Client: The target is an NAD-dependent epimerase/dehydratase family protein from an unclassified Nostoc.

Target sequence: DFCDGCARRRHRLFFTGSDKTALLPFYPYLKRMDDHRPAIVLEEGYAHWRGSYGYVENVAAAIALAVTDHRAKGQIYNVAELEGLSEAELAKTIGRIIAWSGEIIIVPKSHIPELSQLPFNFEQDWLLDSTRIREELNYAEPIDQDEAFRRTIDWERLNPPEASHTSDLLDYETEDAILALDVVV

Starting minibinder: YTVEFQIGPNGDEVTIDVDDENPEVEVYFEGNLFIIILRSKDDPDDVKTIIYRIDDDGRLVRIS

Predicted structure:
């Protein structure tokens, strides 16, 4: 599970919807979709990797529930959205919500130039099991997934990162080369 | 009493000390701050504020 920097920073913020966070987990997908890219290329390990995220208002609701219920005394609870989406599923969900007409293309790691390969181990998912807070405190997200995504999309569109911090995320030239040489299925 | 939460991909821990059996609760995110306010219903001057900052690595660091 060793991760050297860049994707950890980009994917570790679970407080989406905050108006002041520097980390924008939807941005790589959202920017490409808003730029009308015909496809988004994902390496297959990353495409199937599942991490846990929490929408900020749902996390707040879980905390409020536990601090007003004595059953929570002395307990440790995981809080995360009910479904742990793979990166491909997350991208497709964003695309569906904003009616993006492009395609998510999953390619083997060998099809991606070495300099463009992510230096992370995607063999192990990072899923938080929130069953205990759901069963013990009757927690359920007050904001459903589609609405949470919509609010996060709206927020990220209004709060784009500085261009100098995103050049490594938006290498369209490399992506076009991959798509031109790939055998389209 | 205390309750702990693990949230986010790093399993960052948030610990909340609850002194009142039934406080009024406000929880929100402001920029890179995660803020929890617990107010006693019996004594409005009895307010506890817990603040975590989200650092550059996306980790929660308690600052209050």
């Amino acid at each position: 599970d060793f991760c050297d920097g860049c994707a950890r920073r980009r994917h570790r913020l679970f407080f989406t919807g905050s108006d002041k966070t520097a980390l924008l987990p939807f941005y790589p997908y959202l920017k490409r979709m808003d730029d009308h890219r015909p496809a988004i290329v994902l390496e297959e390990g990353y495409a199937h990797w599942r991490g846990s995220y929490g929408y900020v208002e749902n996390v707040a609701a879980a905390i409020a529930l536990a601090v007003t219920d004595h059953r929570a005394k002395g307990q440790i609870y995981n809080v995360a959205e009910l479904e742990g989406l793979s990166e491909a599923e997350l991208a497709k969900t964003i695309g569906r919500i904003i009616a993006w007409s492009g395609e998510i293309i999953i390619v083997p790691k060998s099809h991606i130039p070495e300099l463009s390969q992510l230096p992370f181990n995607f063999e192990q998912d990072w899923l938080l099991d929130s069953t205990r807070i759901r069963e013990e405190l009757n927690y359920a997200e007050p904001i459903d997934q589609d609405e949470a995504f919509r609010r996060t999309i709206d927020w990220e569109r209004l709060n784009p990162p500085e261009a100098s911090h995103t050049s490594d995320l938006l290498d369209y030239e490399t992506e076009d080369a991959i798509l031109a040489l790939d055998v389209v299925v | 009493y205390t309750v702990e939460f693990q949230i986010g991909p790093n399993g960052d821990e948030v610990t909340i000390d609850v002194d009142d059996e039934n406080p009024e609760v406000e929880v929100y995110f402001e920029g890179n701050l995660f803020i929890i306010i617990l107010r006693s219903k019996d004594d409005p001057d009895d307010v506890k504020t817990i603040i975590y900052r989200i650092d550059d690595d996306g980790r929660l660091v308690r600052i209050s």

Consultant: Every structure and effect we discuss is computed by a model, not measured.

Client: The first step edits the binder with F29L and F34G. Phe29 touches target Val56 and Val59, and Phe34 touches target Ile63.

Consultant: Predicted affinity is lower. The binder shifts, Leu29 meets target Arg12 instead, and Gly34 makes no lasting contact. Removing both rings probably leaves that hydrophobic patch poorly covered.

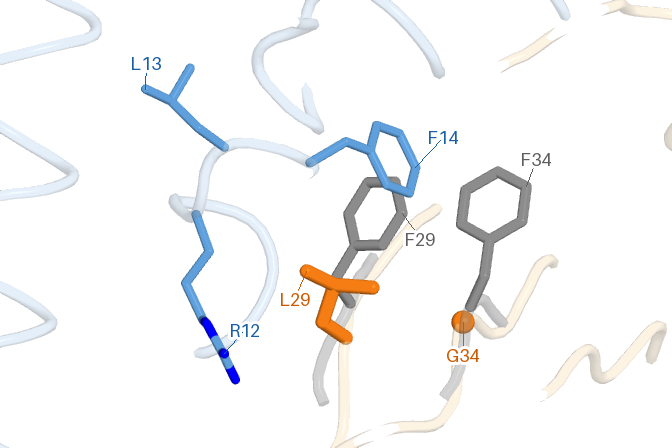
F29L and F34G by target Arg12, Leu13 and Phe14, with old side chains gray, new ones orange and target residues blue. In every panel, a dashed line is a polar contact in that particular model; the text goes by what most predictions agree on, which may be fewer bonds.

Client: What about N10F with E21D? Asn10 grazes target Trp126, while Glu21 hydrogen-bonds to target His70.

Consultant: The ranking is about the same. Phe10 also just grazes Trp126, and the shorter Asp21 loses His70, so that bond seems dispensable.

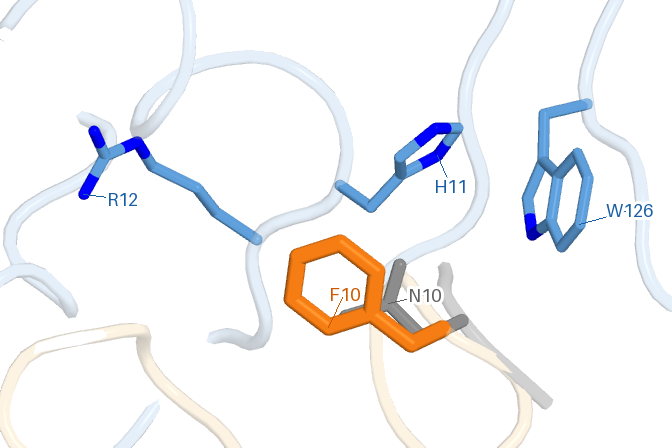
N10F with target His11, Arg12 and Trp126.

Client: And N10F with I37T? Ile37, in the fourth strand, has no regular target contact.

Consultant: Predicted binding is essentially unchanged. Thr37 stays off the target, and Phe10 again only brushes Trp126, apparently too lightly for its ring to matter.

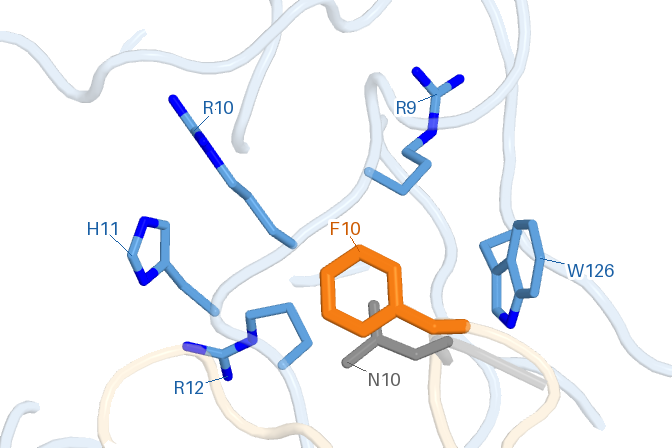
N10F with target Arg9, Arg10, Arg12 and Trp126.

Client: Next are E4R and I37E. Glu4, in the first strand, pairs its backbone with target Gln75 and Tyr77 and rests against Ile76.

Consultant: The modelled interaction gets stronger, making this the incumbent. Arg4 keeps those contacts and Glu37 makes none. Binder Val3 gains target Ala66, while binder Val25 trades Val67 for Ala60 and Ile63. The helix contacts rearrange, but neither edit can be credited alone.

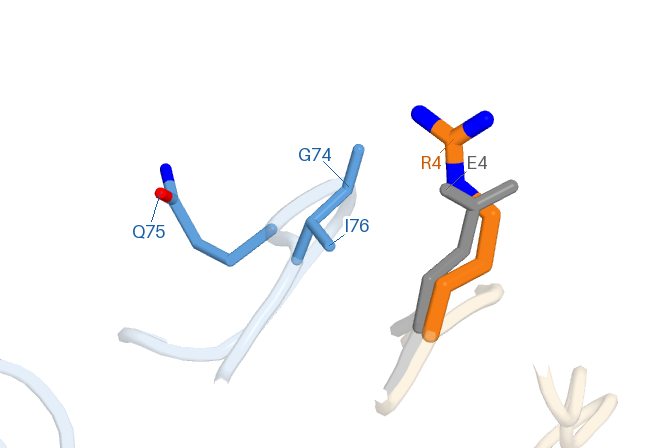
E4R with target Gly74, Gln75 and Ile76.

Client: How do V18Y and I54F fare? Val18 touches target Val67, and Ile54 touches target Leu23.

Consultant: They are predicted to impair binding. Both keep their partners, and Tyr18 adds a hydrogen bond to Val67's backbone. However, the pose moves and binder Tyr1 loses its bonds to the target backbone, perhaps displaced by the added bulk.

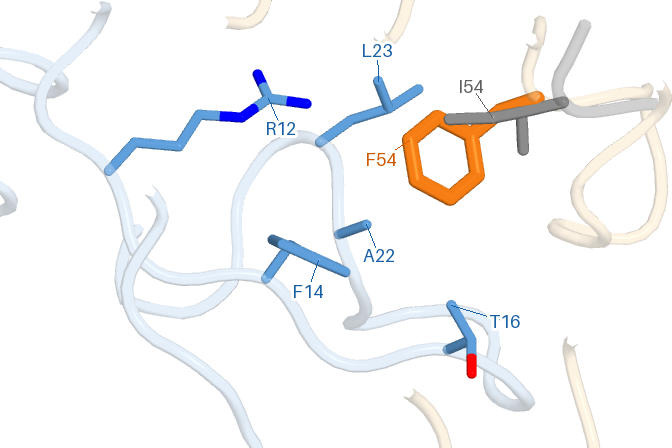
I54F with target Phe14, Ala22 and Leu23.

Client: What of Y28F? Tyr28, in the third strand, skims target Lys20.

Consultant: It ranks about level with the incumbent. Phe28 has no persistent target contact, suggesting the hydroxyl contributes little here.

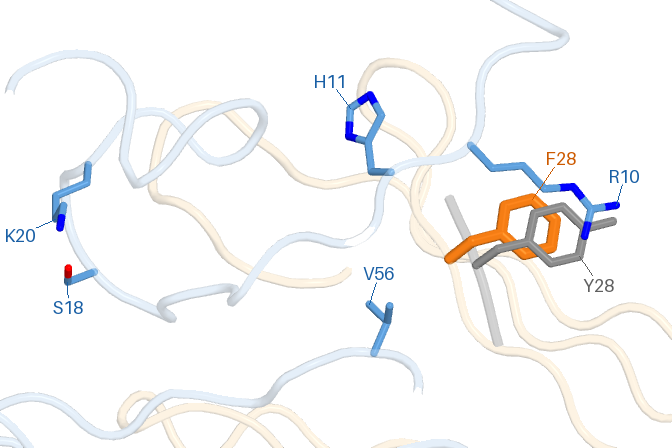
Y28F with target Arg10, Lys20 and Val56.

Client: Now Y1R with P23F. Tyr1 hydrogen-bonds to the backbone of target Ala66, Val67 and Asp69 and lies against His70, Ala72 and Lys73. Pro23, in a loop, touches target Val67.

Consultant: Predicted affinity is far lower. Arg1 keeps the bonds to Val67 and Asp69, Phe23 hardly reaches Val67, and binder Glu21 loses His70. Either edit could be responsible, though replacing a rigid proline may reshape the loop.

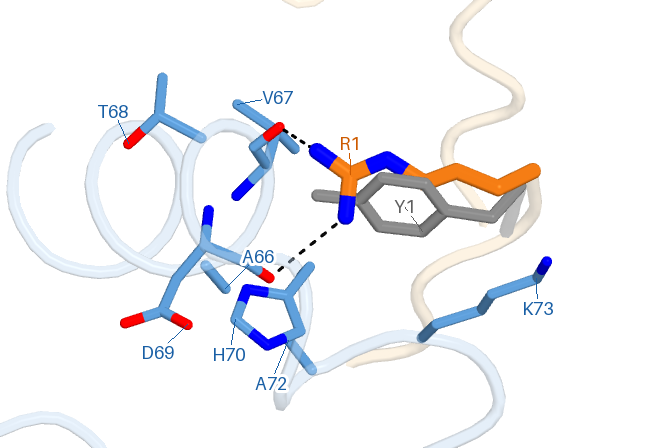
Y1R with target Ala66, Val67, Asp69 and Lys73.

Client: And F5W alone? Phe5 nestles among target Ile63, Ala66, Tyr77 and Val79.

Consultant: The modelled interaction gets much weaker. Trp5 keeps Ile63 and Val79 but swaps Ala66 and Tyr77 for Val67, and binder Val3 and Gln6 each lose a contact. The larger ring probably overfills this pocket between helix and strand, disturbing its neighbours.

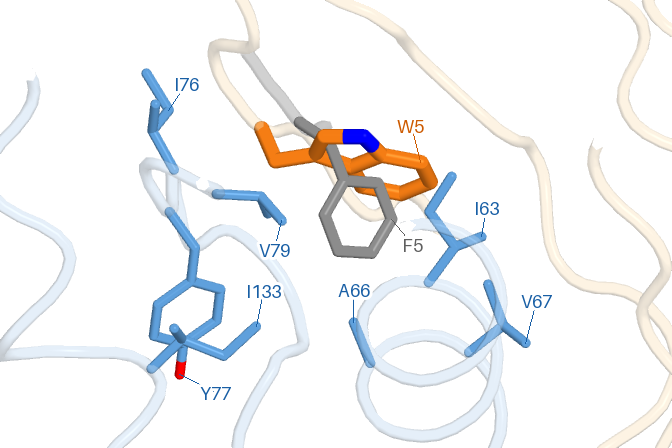
F5W with target Ile63, Ala66, Val67, Tyr77 and Val79.

Client: What does G8M do? Gly8, in the loop after the first strand, grazes target Leu128.

Consultant: It is predicted to boost binding and joins the incumbent. Met8 settles against target Thr16, as does binder Pro9, and binder Glu30 reaches target Arg9. A flexible, nonpolar side chain likely covers surface that glycine leaves open.

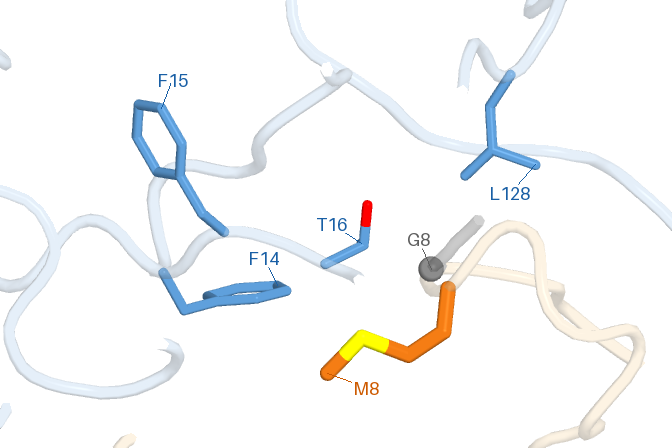
G8M with target Phe14, Thr16 and Leu128.

Client: Then F5Y with N22F? Phe5 occupies that same pocket, and Asn22 brushes target Thr68.

Consultant: The pair ranks far lower. Tyr5 hydrogen-bonds to target Ile63's backbone but loses Ala66 and Tyr77, and binder Tyr1 loses bonds too. Phe22 only skims target Val67. As with tryptophan, the pocket may resist anything larger than phenylalanine, although N22F could contribute.

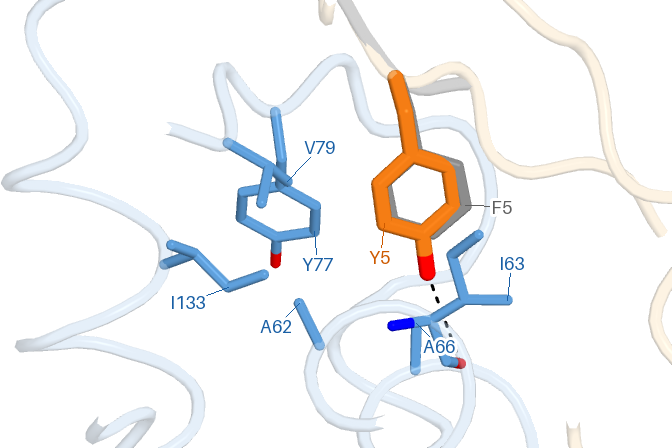
F5Y with target Ile63, Ala66, Tyr77 and Val79.

Client: How about G31D? Gly31 sits in a loop, lightly touching target Arg12 and Leu23.

Consultant: Predicted affinity hardly moves. Asp31 brushes Leu23 and binder Glu30 loses target Arg9. The new charge seems to find no partner.

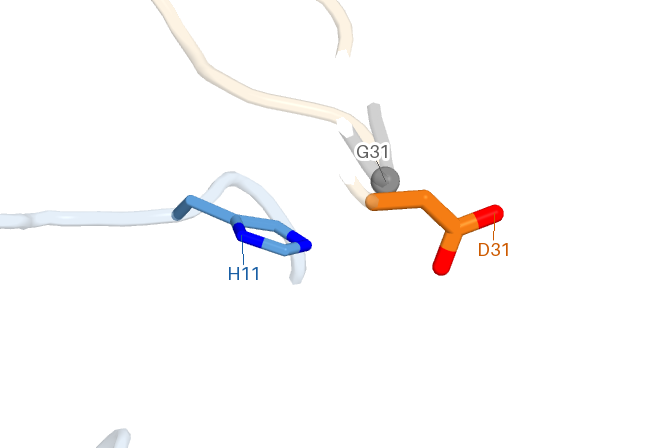
G31D with target His11.

Client: And N32P with I54V? Both Asn32 and Ile54 make only glancing contact with target Leu23.

Consultant: The modelled interaction is about as strong as before. Pro32 still grazes Leu23 and Val54 loses it, so these marginal contacts probably count for little.

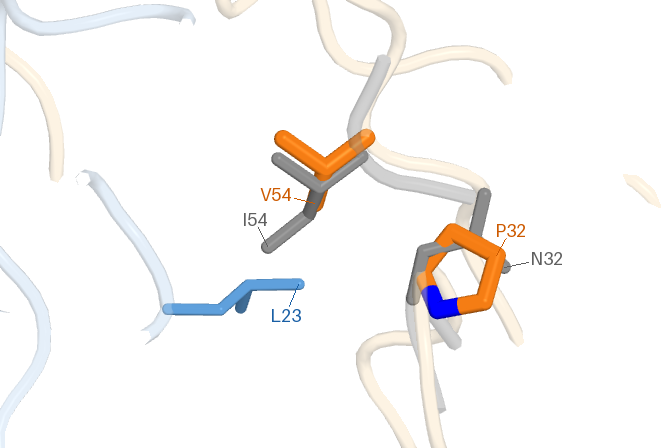
N32P and I54V with target Leu23.

Client: This step combines Y1R with N32D. Tyr1 still bonds to the backbone of target Ala66, Val67 and Asp69, and Asn32 skims target Leu23.

Consultant: Together they are predicted to improve binding, and both enter the incumbent. Arg1 bonds to Ala66 and Val67 and touches target Lys73. Asp32 forms a salt bridge with target Lys20, and binder Glu30 forms one with Arg9. Charge pairing plausibly helps, though neither edit is isolated. Since Arg1 is tolerated here, P23F becomes the likelier cause of the earlier drop.

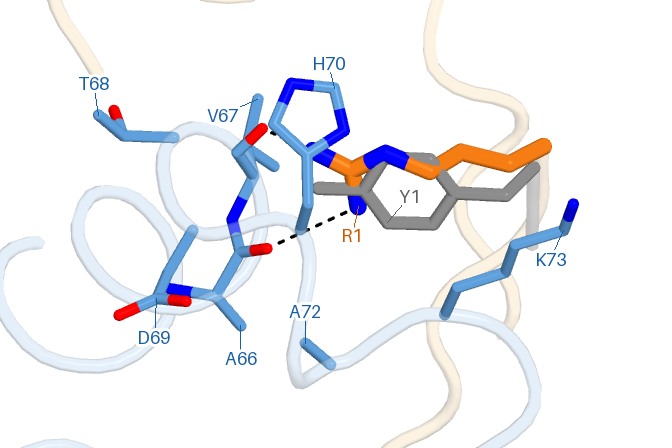
Y1R with target Ala66, Val67, His70 and Lys73.

Client: What happens with R4E and L38K? Arg4 pairs with target Gln75 and Tyr77 and touches Ile76. Leu38, in the fourth strand, grazes target Val67.

Consultant: Predicted affinity falls sharply, and the model cannot place the binder reliably. The starting design accommodates Glu4, so I suspect Lys38, whose charge may disrupt hydrophobic packing near Val67. No contacts are available to confirm that.

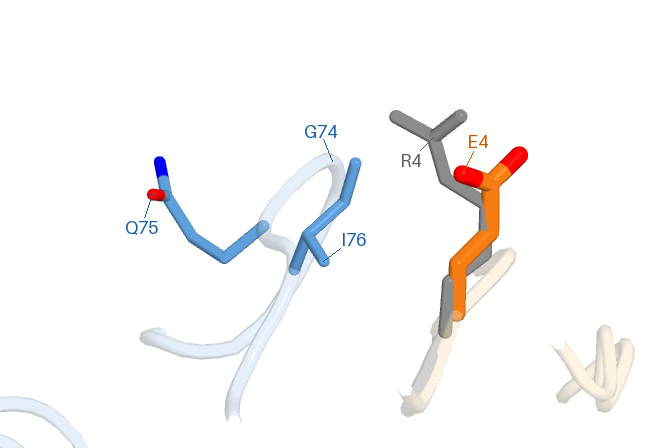
R4E with target Gly74, Gln75 and Ile76.

Client: And R4M with D32Q? Arg4 has those same strand contacts, and Asp32 pairs with target Lys20.

Consultant: These are predicted to diminish binding. Met4 preserves the backbone bonds and Ile76 contact, whereas neutral Gln32 loses the salt bridge and merely brushes target Leu23. The missing charge pair is the clearest explanation, though losing arginine may also matter.

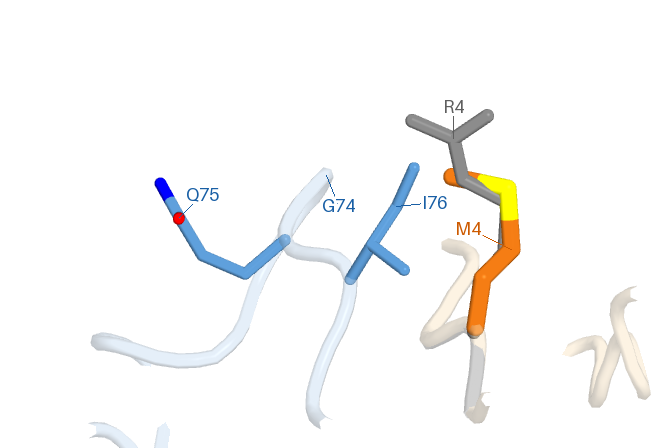
R4M with target Gly74, Gln75 and Ile76.

Client: What about V3T with P23A? Val3 lies against target Ala66 and Ala72, and Pro23 against target Val67.

Consultant: The design ranks much lower. Thr3 hydrogen-bonds to Ala72's backbone and touches target Tyr77 but leaves Ala66. Ala23 loses Val67, and binder Glu21 loses its bond to target Thr68. A hydroxyl may suit this nonpolar spot poorly, or the loop may again miss its proline.

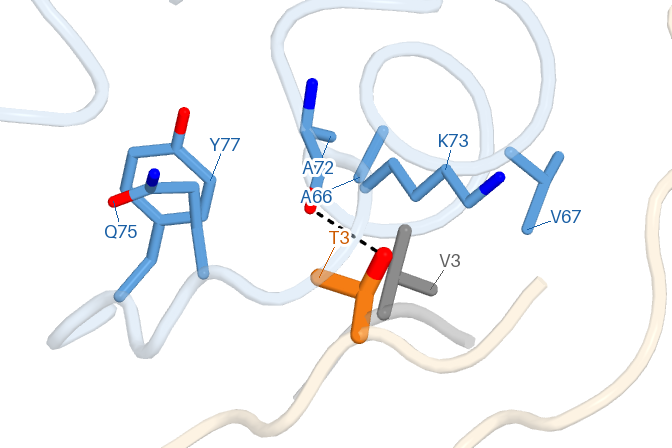
V3T with target Ala66, Ala72 and Tyr77.

Client: Which design is best overall?

Consultant: The incumbent carrying Y1R, E4R, G8M, N32D and I37E. It ranks far higher than the start, with a confidently predicted interface.

Final sequence: RTVRFQIMPNGDEVTIDVDDENPEVEVYFEGDLFIIELRSKDDPDDVKTIIYRIDDDGRLVRIS

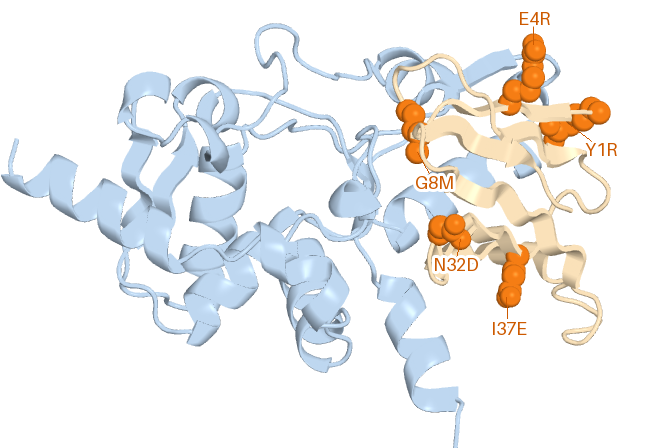
The final complex, with the target pale blue, the binder pale orange and side chains that differ from the start as orange spheres.

Client: So what does this target want from a binder?

Consultant: The predictions favor a strand whose backbone, at binder positions 2, 4 and 6, pairs with target Gly74, Gln75, Tyr77 and Val79. Beside it, they favor Phe5 in the pocket of target Ile63, Ala66 and Val79, and a side chain at position 1 that bonds to the helix's end, as tyrosine and arginine both do.

Nonpolar binder residues Val3, Val18, Pro23, Val25, Val27 and Phe29 cover the target helix from Val56 to Val67, and Met8 extends the interface to Thr16. At the rim, the predictions favor acidic side chains, with binder Asp32 facing target Lys20 and Glu30 facing Arg9. Binder positions 10, 28 and 31 look tolerant.

Above all, the predictions argue against enlarging Phe5. On weaker evidence from paired edits, they also disfavor replacing Pro23, making Val3 polar, charging Leu38, neutralizing Asp32, shrinking Phe29 and Phe34 together, or enlarging Val18 and Ile54 together. A new hydrogen bond seems a poor trade when it disturbs the surrounding fit.